Our starting design was a nanobody modelled against a protein N-acetyltransferase of the RimJ/RimL family, from the Telluria group. Residues are numbered sequentially along each chain, not by an antibody scheme.

Here is the target: MNNLVANGLCIRPLVLADAGALAQAAVESLDTLGLWMPWCDERFGLAEAEQWVQVCVAELAARTAYSMGIFAEDDGAYIGSIGINHINRQHNFANLGFWVRAAWQNQGVARRAVPMMADFGLDVLGLDRIEIVIAEHNLASRRVAEAVGARFEGILAKRVALRGAPTAAAMYSLTRDSGEIITMPTSTTP

And here is the starting nanobody: QVQLVESGGALVQPGGSLRLSCAASGFTYYVSYMRWYRQAPGKEREWVAGISSGSGRTSYEDSVEGRFTISRDDARNTVYLQMNSLKPEDTAVYYCTKTDFMLPSPESDEYWGQGTQVTVSS

Structure prediction before any mutation:
Amino acid sequence: MNNLVANGLCIRPLVLADAGALAQAAVESLDTLGLWMPWCDERFGLAEAEQWVQVCVAELAARTAYSMGIFAEDDGAYIGSIGINHINRQHNFANLGFWVRAAWQNQGVARRAVPMMADFGLDVLGLDRIEIVIAEHNLASRRVAEAVGARFEGILAKRVALRGAPTAAAMYSLTRDSGEIITMPTSTTP
Amino acid sequence: QVQLVESGGALVQPGGSLRLSCAASGFTYYVSYMRWYRQAPGKEREWVAGISSGSGRTSYEDSVEGRFTISRDDARNTVYLQMNSLKPEDTAVYYCTKTDFMLPSPESDEYWGQGTQVTVSS
């Protein structure tokens, strides 16, 4: 997989050397990301980050998931992670997940990164549909999905589990235009 | 499908010992935390102990530190809680949990077992 470079960002596969920055990003983000991702707590450190990078590398090689780092184009700073996972090969769709480290939140990073990764999923992986599934009250992530033009498809009861509790989630989707449009029958009359 | 099955809960006298087991199955390779929680009747669930698959680092709630030991056997995908010097206050249903390190997704990044009852009573 080649690097995705646009909009001041580089999205690329993680390597082991990234683990230190990843661990630091997770620990600094406990108050925001920890609300939604139970693994993001004070116990997450370098060893955990290194193992996660190794899992990401193995999944990429097996083409079972595409978890990438988001980096600043100018200085290479690690900003967060984004990826395509839970690929349904029978029905040709997948999930898109992302997080941005606290120091870079509210700066439009996810709004720039999500279209880049979605284009990769739709154009390079050939997926027909990208899903973004967000806990109902995770308003920050929902604003990102809406800002990138993802179609809001509804609130799904008990769709995700948050710390063991079934929780409603908002379903958003990204497809190429022809799949989203209800077309009227074509008139042959000018 | 991740499944967690706890076992080893029993009735014991104060001062006694038990070893709980949590067997995990049905998952792909992920970095994870394995944790024990407990819930006494009429009380909120509380964290007891945890172990990371990455570092192997363990941690304990203050009231059990020195008495309980969490450990793992990666070959069997099993986590243990050795509980010594048991007190009536340790009476609870004990739950095993698995938290995976992953990007947000429609699948759970946290799984819970059904629980095993520990009763400490003379």

The binder's CDR1 and CDR2 sat against the target loop carrying Asp41, Arg43 and Phe44, and the helix carrying Glu48 and Gln51. CDR3 ran past the target's Trp39 and Trp52, laid its own Leu103 and Pro104 against the strands, and reached the target loop at Arg163 and Gly164.

Every structure here came from a model, and every effect on binding was computed, not measured. Each variant was built on the best design so far, the current lead, and compared with it.

## Variant 1: F101T+M102Y

We began in CDR3 with F101T+M102Y, which was predicted to destabilize the complex severely. The binder's Phe101 had nestled among the target's Trp39, Phe44, Glu48 and Trp52, while the backbone of Met102 hydrogen-bonded to Trp39. Neither replacement could be placed reliably. Threonine may have been too small and polar for that aromatic patch, but the paired edits left the cause open.

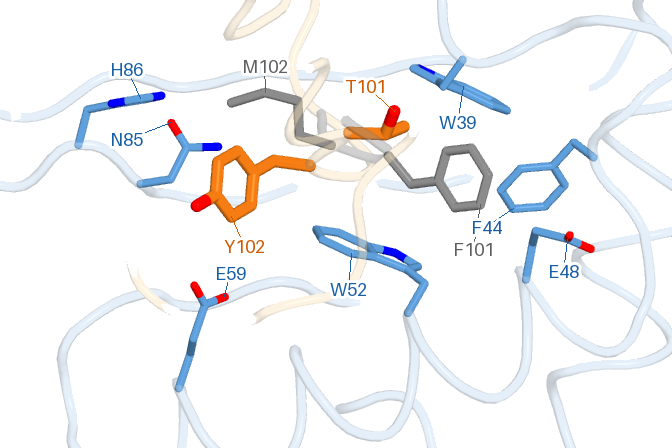
F101T+M102Y, with old side chains in gray, new ones in orange, and target residues including Trp39, Phe44 and Trp52 in blue. These views use one predicted model apiece and draw its polar contacts as dashes; the description keeps to bonds found in a majority of the models.

## Variant 2: G54V

G54V, in CDR2, was predicted to be advantageous. Glycine had only grazed the target helix, whereas valine rested against its Ala47 and Gln51, plausibly filling a small gap. The binder's Tyr33 also gained contact with target Phe44, and its Arg35 a hydrogen bond to the backbone of target Pro38. This became the current lead.

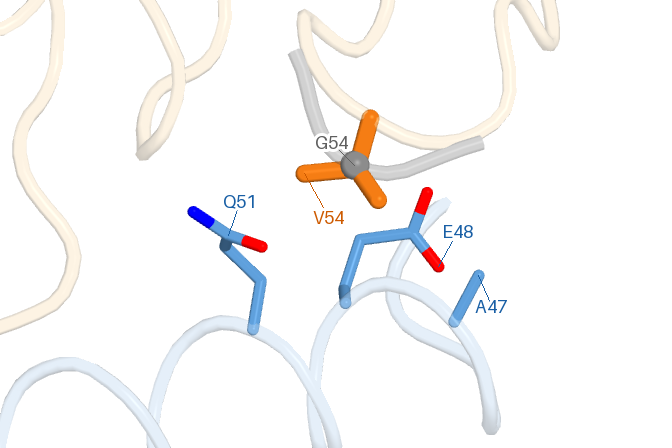
G54V beside the target's Ala47, Glu48 and Gln51.

## Variant 3: M102D

Back in CDR3, M102D was predicted to be neutral. Both residues hydrogen-bonded to target Trp39 through their backbone, which may explain why the side chain mattered little. Elsewhere, binder Arg45 gained a bond to the backbone of target Gly164, while binder Asp109 left target Pro38. Methionine stayed.

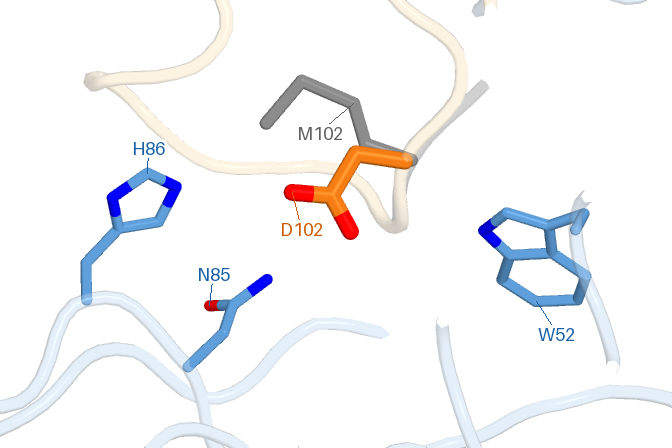
M102D near the target's Trp52, Asn85 and His86.

## Variant 4: Y33M+D109F

For Y33M+D109F, the predicted effect was positive, and both edits were carried forward. In CDR1, Tyr33 had hydrogen-bonded to target Asp41 and the backbones of Trp39 and Phe44. Methionine gave up those bonds but still lay against target Arg43 and Phe44. In CDR3, an aspartate beside target Pro38 became a phenylalanine against Val160, a natural hydrophobic pairing. The binder's Tyr29, Tyr37 and Arg45 gained contacts too, and neither edit could be credited alone.

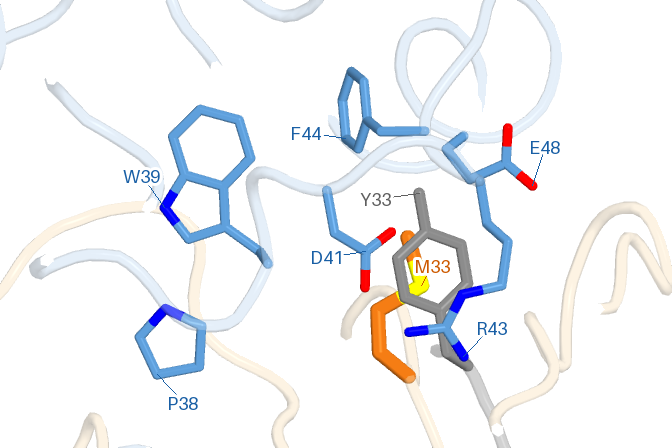
Y33M with the target's Trp39, Asp41, Arg43 and Phe44.

## Variant 5: P106W

The CDR3 edit P106W was predicted to be deleterious. Proline had touched target Val133; tryptophan kept that contact and added Trp36, Met37 and Ile134. Meanwhile, binder Leu103 traded target Ser81 for Trp39. The extra contacts did not explain the setback, though losing proline's rigidity might.

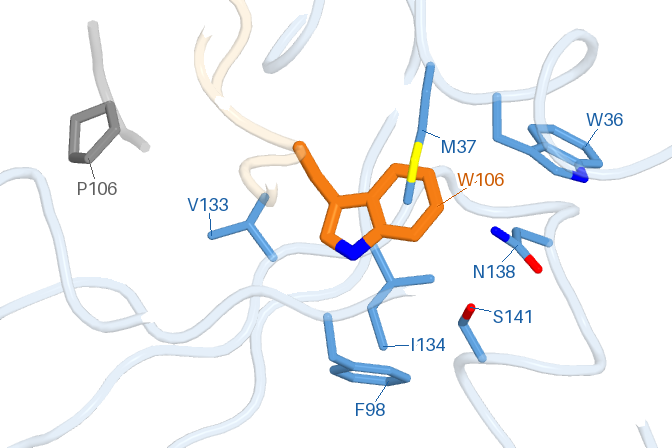
P106W near target Trp36, Met37, Val133 and Ile134, with the old binder overlaid on the new pose.

## Variant 6: R57L

R57L, in CDR2, had a negative predicted effect. Leucine leaned on target Arg43 just as arginine had, so the local contact offered little explanation. The losses lay elsewhere: binder Tyr29 left target Val55, and binder Ser59 left target Glu42.

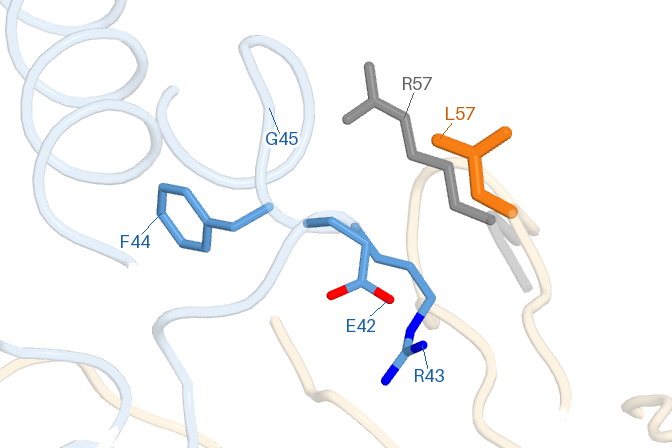
R57L beside the target's Glu42, Arg43 and Phe44.

## Variant 7: R57P

At the same position, R57P was predicted to be highly damaging. Proline met target Ala47 instead of Arg43, and the binder's Tyr29 and Tyr30 both lost target Val55. Its constrained backbone may have shifted how the loops sat. Binder Arg35 was no longer near the like-charged target Arg43, but any relief was apparently insufficient.

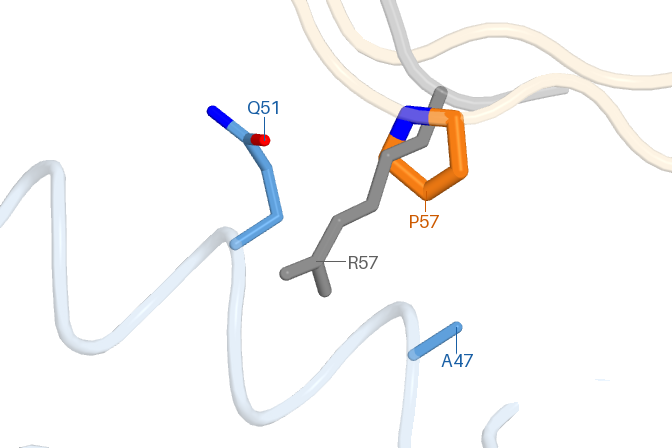
R57P near target Ala47 and Gln51, with the old binder overlaid on the new pose.

## Variant 8: M33N

In CDR1, M33N was predicted to destabilize the complex greatly. Methionine had lain along target Arg43 and Phe44, while asparagine only brushed Trp39, Asp41 and Arg43. Since tyrosine had also reached this surface, the position seemed to need length and nonpolar bulk.

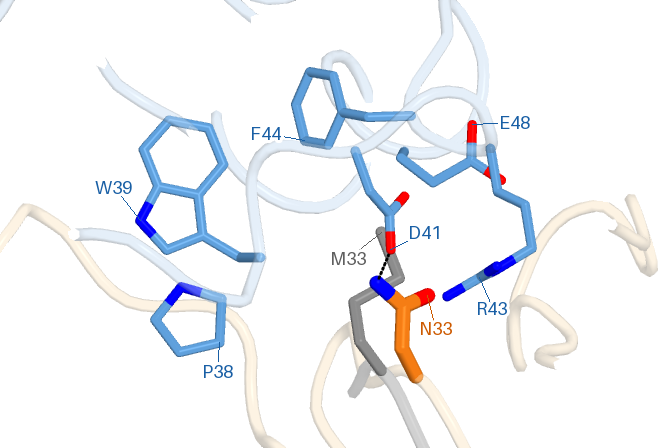
M33N with the target's Trp39, Asp41, Arg43 and Phe44.

## Variant 9: V54I

The predicted effect of V54I, in CDR2, was strongly negative. Valine had fitted against target Ala47, Glu48 and Gln51, but modelling found no dependable placement for isoleucine. Perhaps the space that glycine left unfilled could take valine and nothing larger, although there was no trustworthy structure to confirm it.

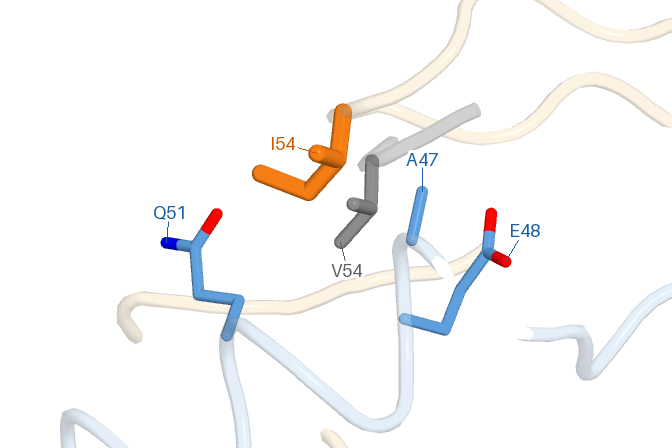
V54I beside the target's Ala47, Glu48 and Gln51.

## Variant 10: T97M+F101W

Together, the CDR3 edits T97M+F101W were predicted to be severely deleterious. Position 97 made no consistent target contact with either side chain. Phe101 only skimmed target Trp39 in the current lead, and tryptophan engaged Trp39, Phe44 and Glu48. However, the binder's Tyr37, Val54 and Ser59 lost contacts with target Arg163, Glu48 and Glu42, respectively. Either the larger ring or Met97 could have disturbed the fit.

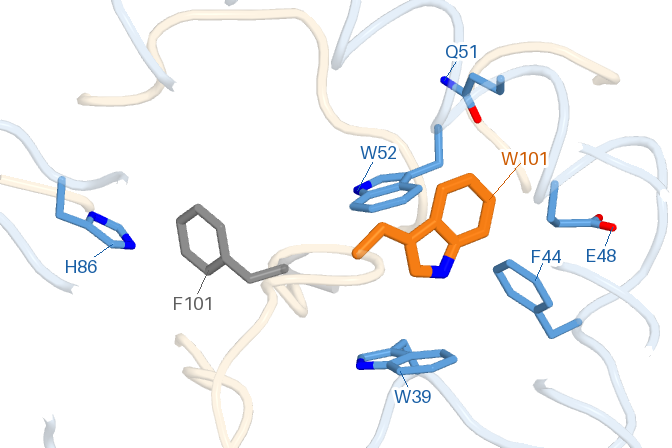
F101W among the target's Trp39, Phe44, Glu48 and Trp52.

## Variant 11: P104T

P104T, in CDR3, was predicted to be damaging. Proline had rested on target Met37, Gly97 and Phe98, its backbone bonded to Asn95. Threonine moved to target Ser81, Ile82 and Gly83 and hydrogen-bonded to Asn85 and Gly97, while binder Leu103 lost Ser81. The loop seemed to have slipped along the strands, at a cost the new bonds did not repay.

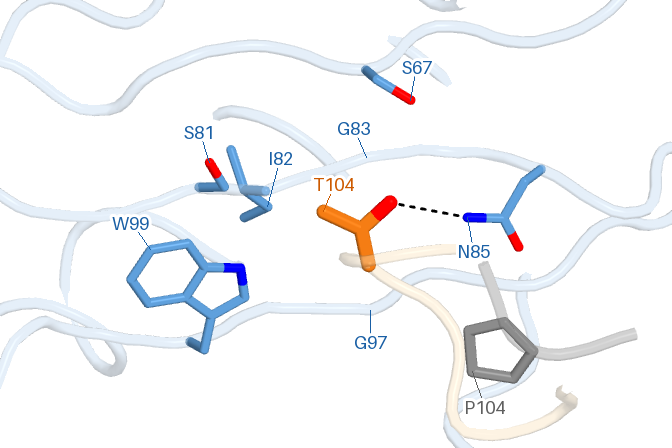
P104T near target Ser81, Asn85 and Gly97, with the old binder overlaid on the new pose.

## Variant 12: E110V

Further along CDR3, E110V had a large negative predicted effect. Glutamate had touched target Pro38, Ala161 and Leu162, paired its backbone with Ala161, and hydrogen-bonded to the backbones of Arg163 and Gly164. Valine merely sat against Ala161. Its short side chain cannot accept hydrogen bonds, a likely reason for the loss.

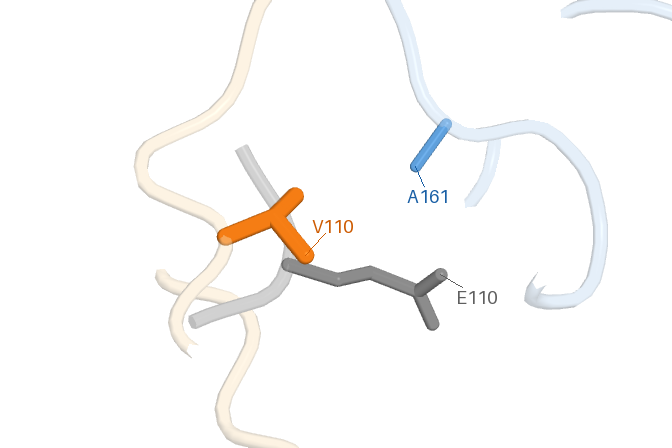
E110V beside target Ala161, with the old binder overlaid on the new pose.

## Variant 13: Y30E+P104V

Y30E+P104V was predicted to destabilize the complex. In CDR1, Tyr30 had covered target Val55 and hydrogen-bonded to Glu59; glutamate scarcely reached Gln51. In CDR3, Val104 shifted onto target Ser67, Ser81, Ile82 and Gly83, much as threonine had, and binder Leu103 again lost Ser81. That repetition suggested proline held the loop in place, but either edit could have carried the penalty.

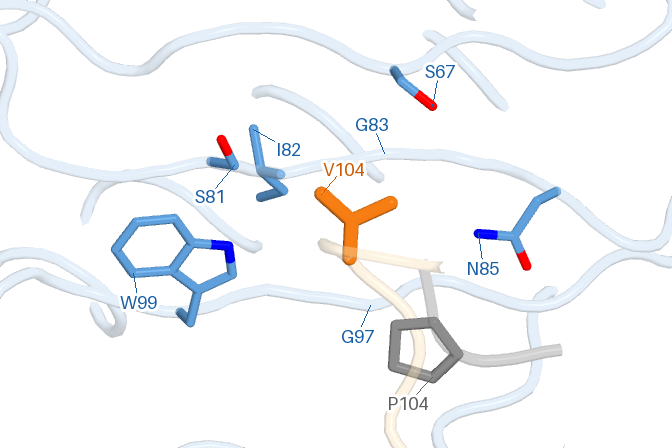
P104V near target Ser67, Ser81 and Gly97, with the old binder overlaid on the new pose.

## Variant 14: E110A

E110A was predicted to be strongly deleterious. Alanine lost glutamate's hydrogen bonds to target Ala161, Arg163 and Gly164, keeping only a glancing contact with Ala161. The binder's Tyr29, Arg45 and Ser59 lost contacts as well. Taken with valine, this pointed to a need for glutamate's reach and polarity in this part of CDR3.

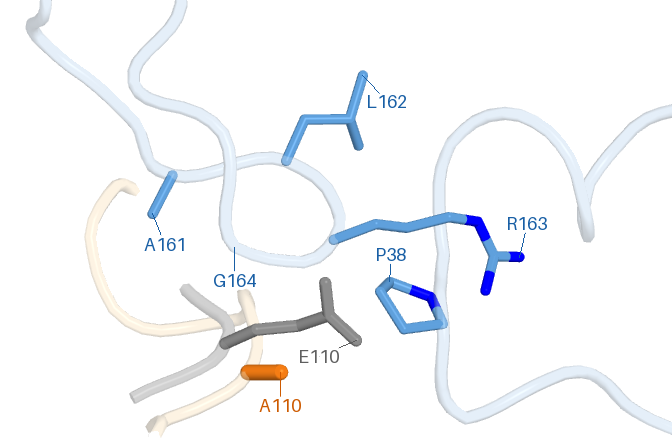
E110A with the target's Pro38, Ala161, Arg163 and Gly164.

## Variant 15: F101M

F101M was predicted to stabilize the complex. Where this CDR3 phenylalanine had made only marginal contact with target Trp39, methionine settled among Trp39, Phe44 and Trp52. Binder Met33 also gained contact with Trp39. A flexible, sulfur-containing chain suits aromatic faces and may have adapted better than a rigid ring. This became the current lead.

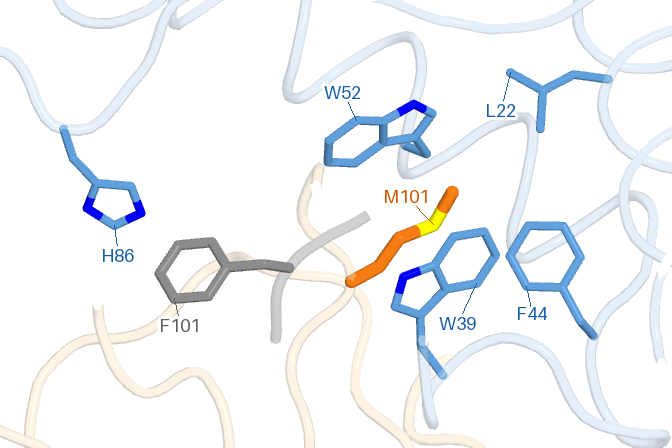
F101M among the target's Trp39, Phe44 and Trp52.

## Variant 16: V31P

V31P, in CDR1, was predicted to be tolerated, with no clear gain. Proline, similar in size to valine, met the same target residues, Glu48, Gln51 and Trp52, and binder Tyr30 added a contact with target Glu59. The current lead kept valine.

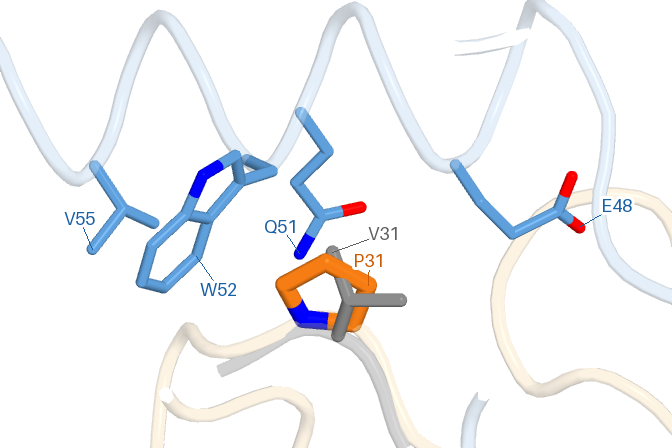
V31P beside the target's Glu48, Gln51 and Trp52.

## What the predictions favor

The best design overall carried Y33M+G54V+F101M+D109F. Its interface was modelled with confidence, and the combined edits were predicted to be highly beneficial relative to the start.

Here is its sequence: QVQLVESGGALVQPGGSLRLSCAASGFTYYVSMMRWYRQAPGKEREWVAGISSVSGRTSYEDSVEGRFTISRDDARNTVYLQMNSLKPEDTAVYYCTKTDMMLPSPESFEYWGQGTQVTVSS

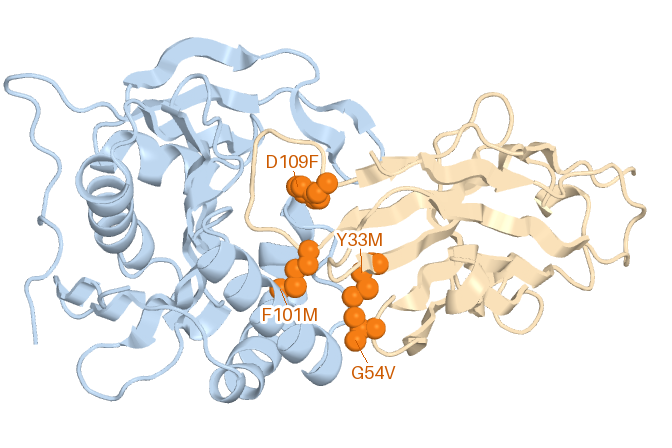
The whole final complex, with the target in pale blue, the binder in pale orange, and side chains that differ from the start as orange spheres.

So what does this target want? Around its Trp39, Phe44 and Trp52, the predictions favor flexible hydrophobic side chains, with methionine at binder positions 33 and 101. Asparagine at 33 is one to avoid, while threonine and tryptophan at 101 fared badly but were seen only alongside other edits. Phe109, which ended up against target Pro38, was likewise never tested alone.

Along the target's helix and the loop before it, the predictions favor valine at binder position 54 over both glycine and isoleucine, and arginine at 57 over leucine and especially proline. The binder's Ser52 and Ser55 supplied hydrogen bonds to target Glu48, though neither was varied.

Against the strands, the predictions favor keeping the binder's prolines at 104 and 106, even when a replacement offers more contacts. They also favor glutamate at 110, able to hydrogen-bond to the target backbone around Gly164, over short nonpolar residues. Binder positions 31 and 102 looked more forgiving, each accepting the one substitution tried there on its own.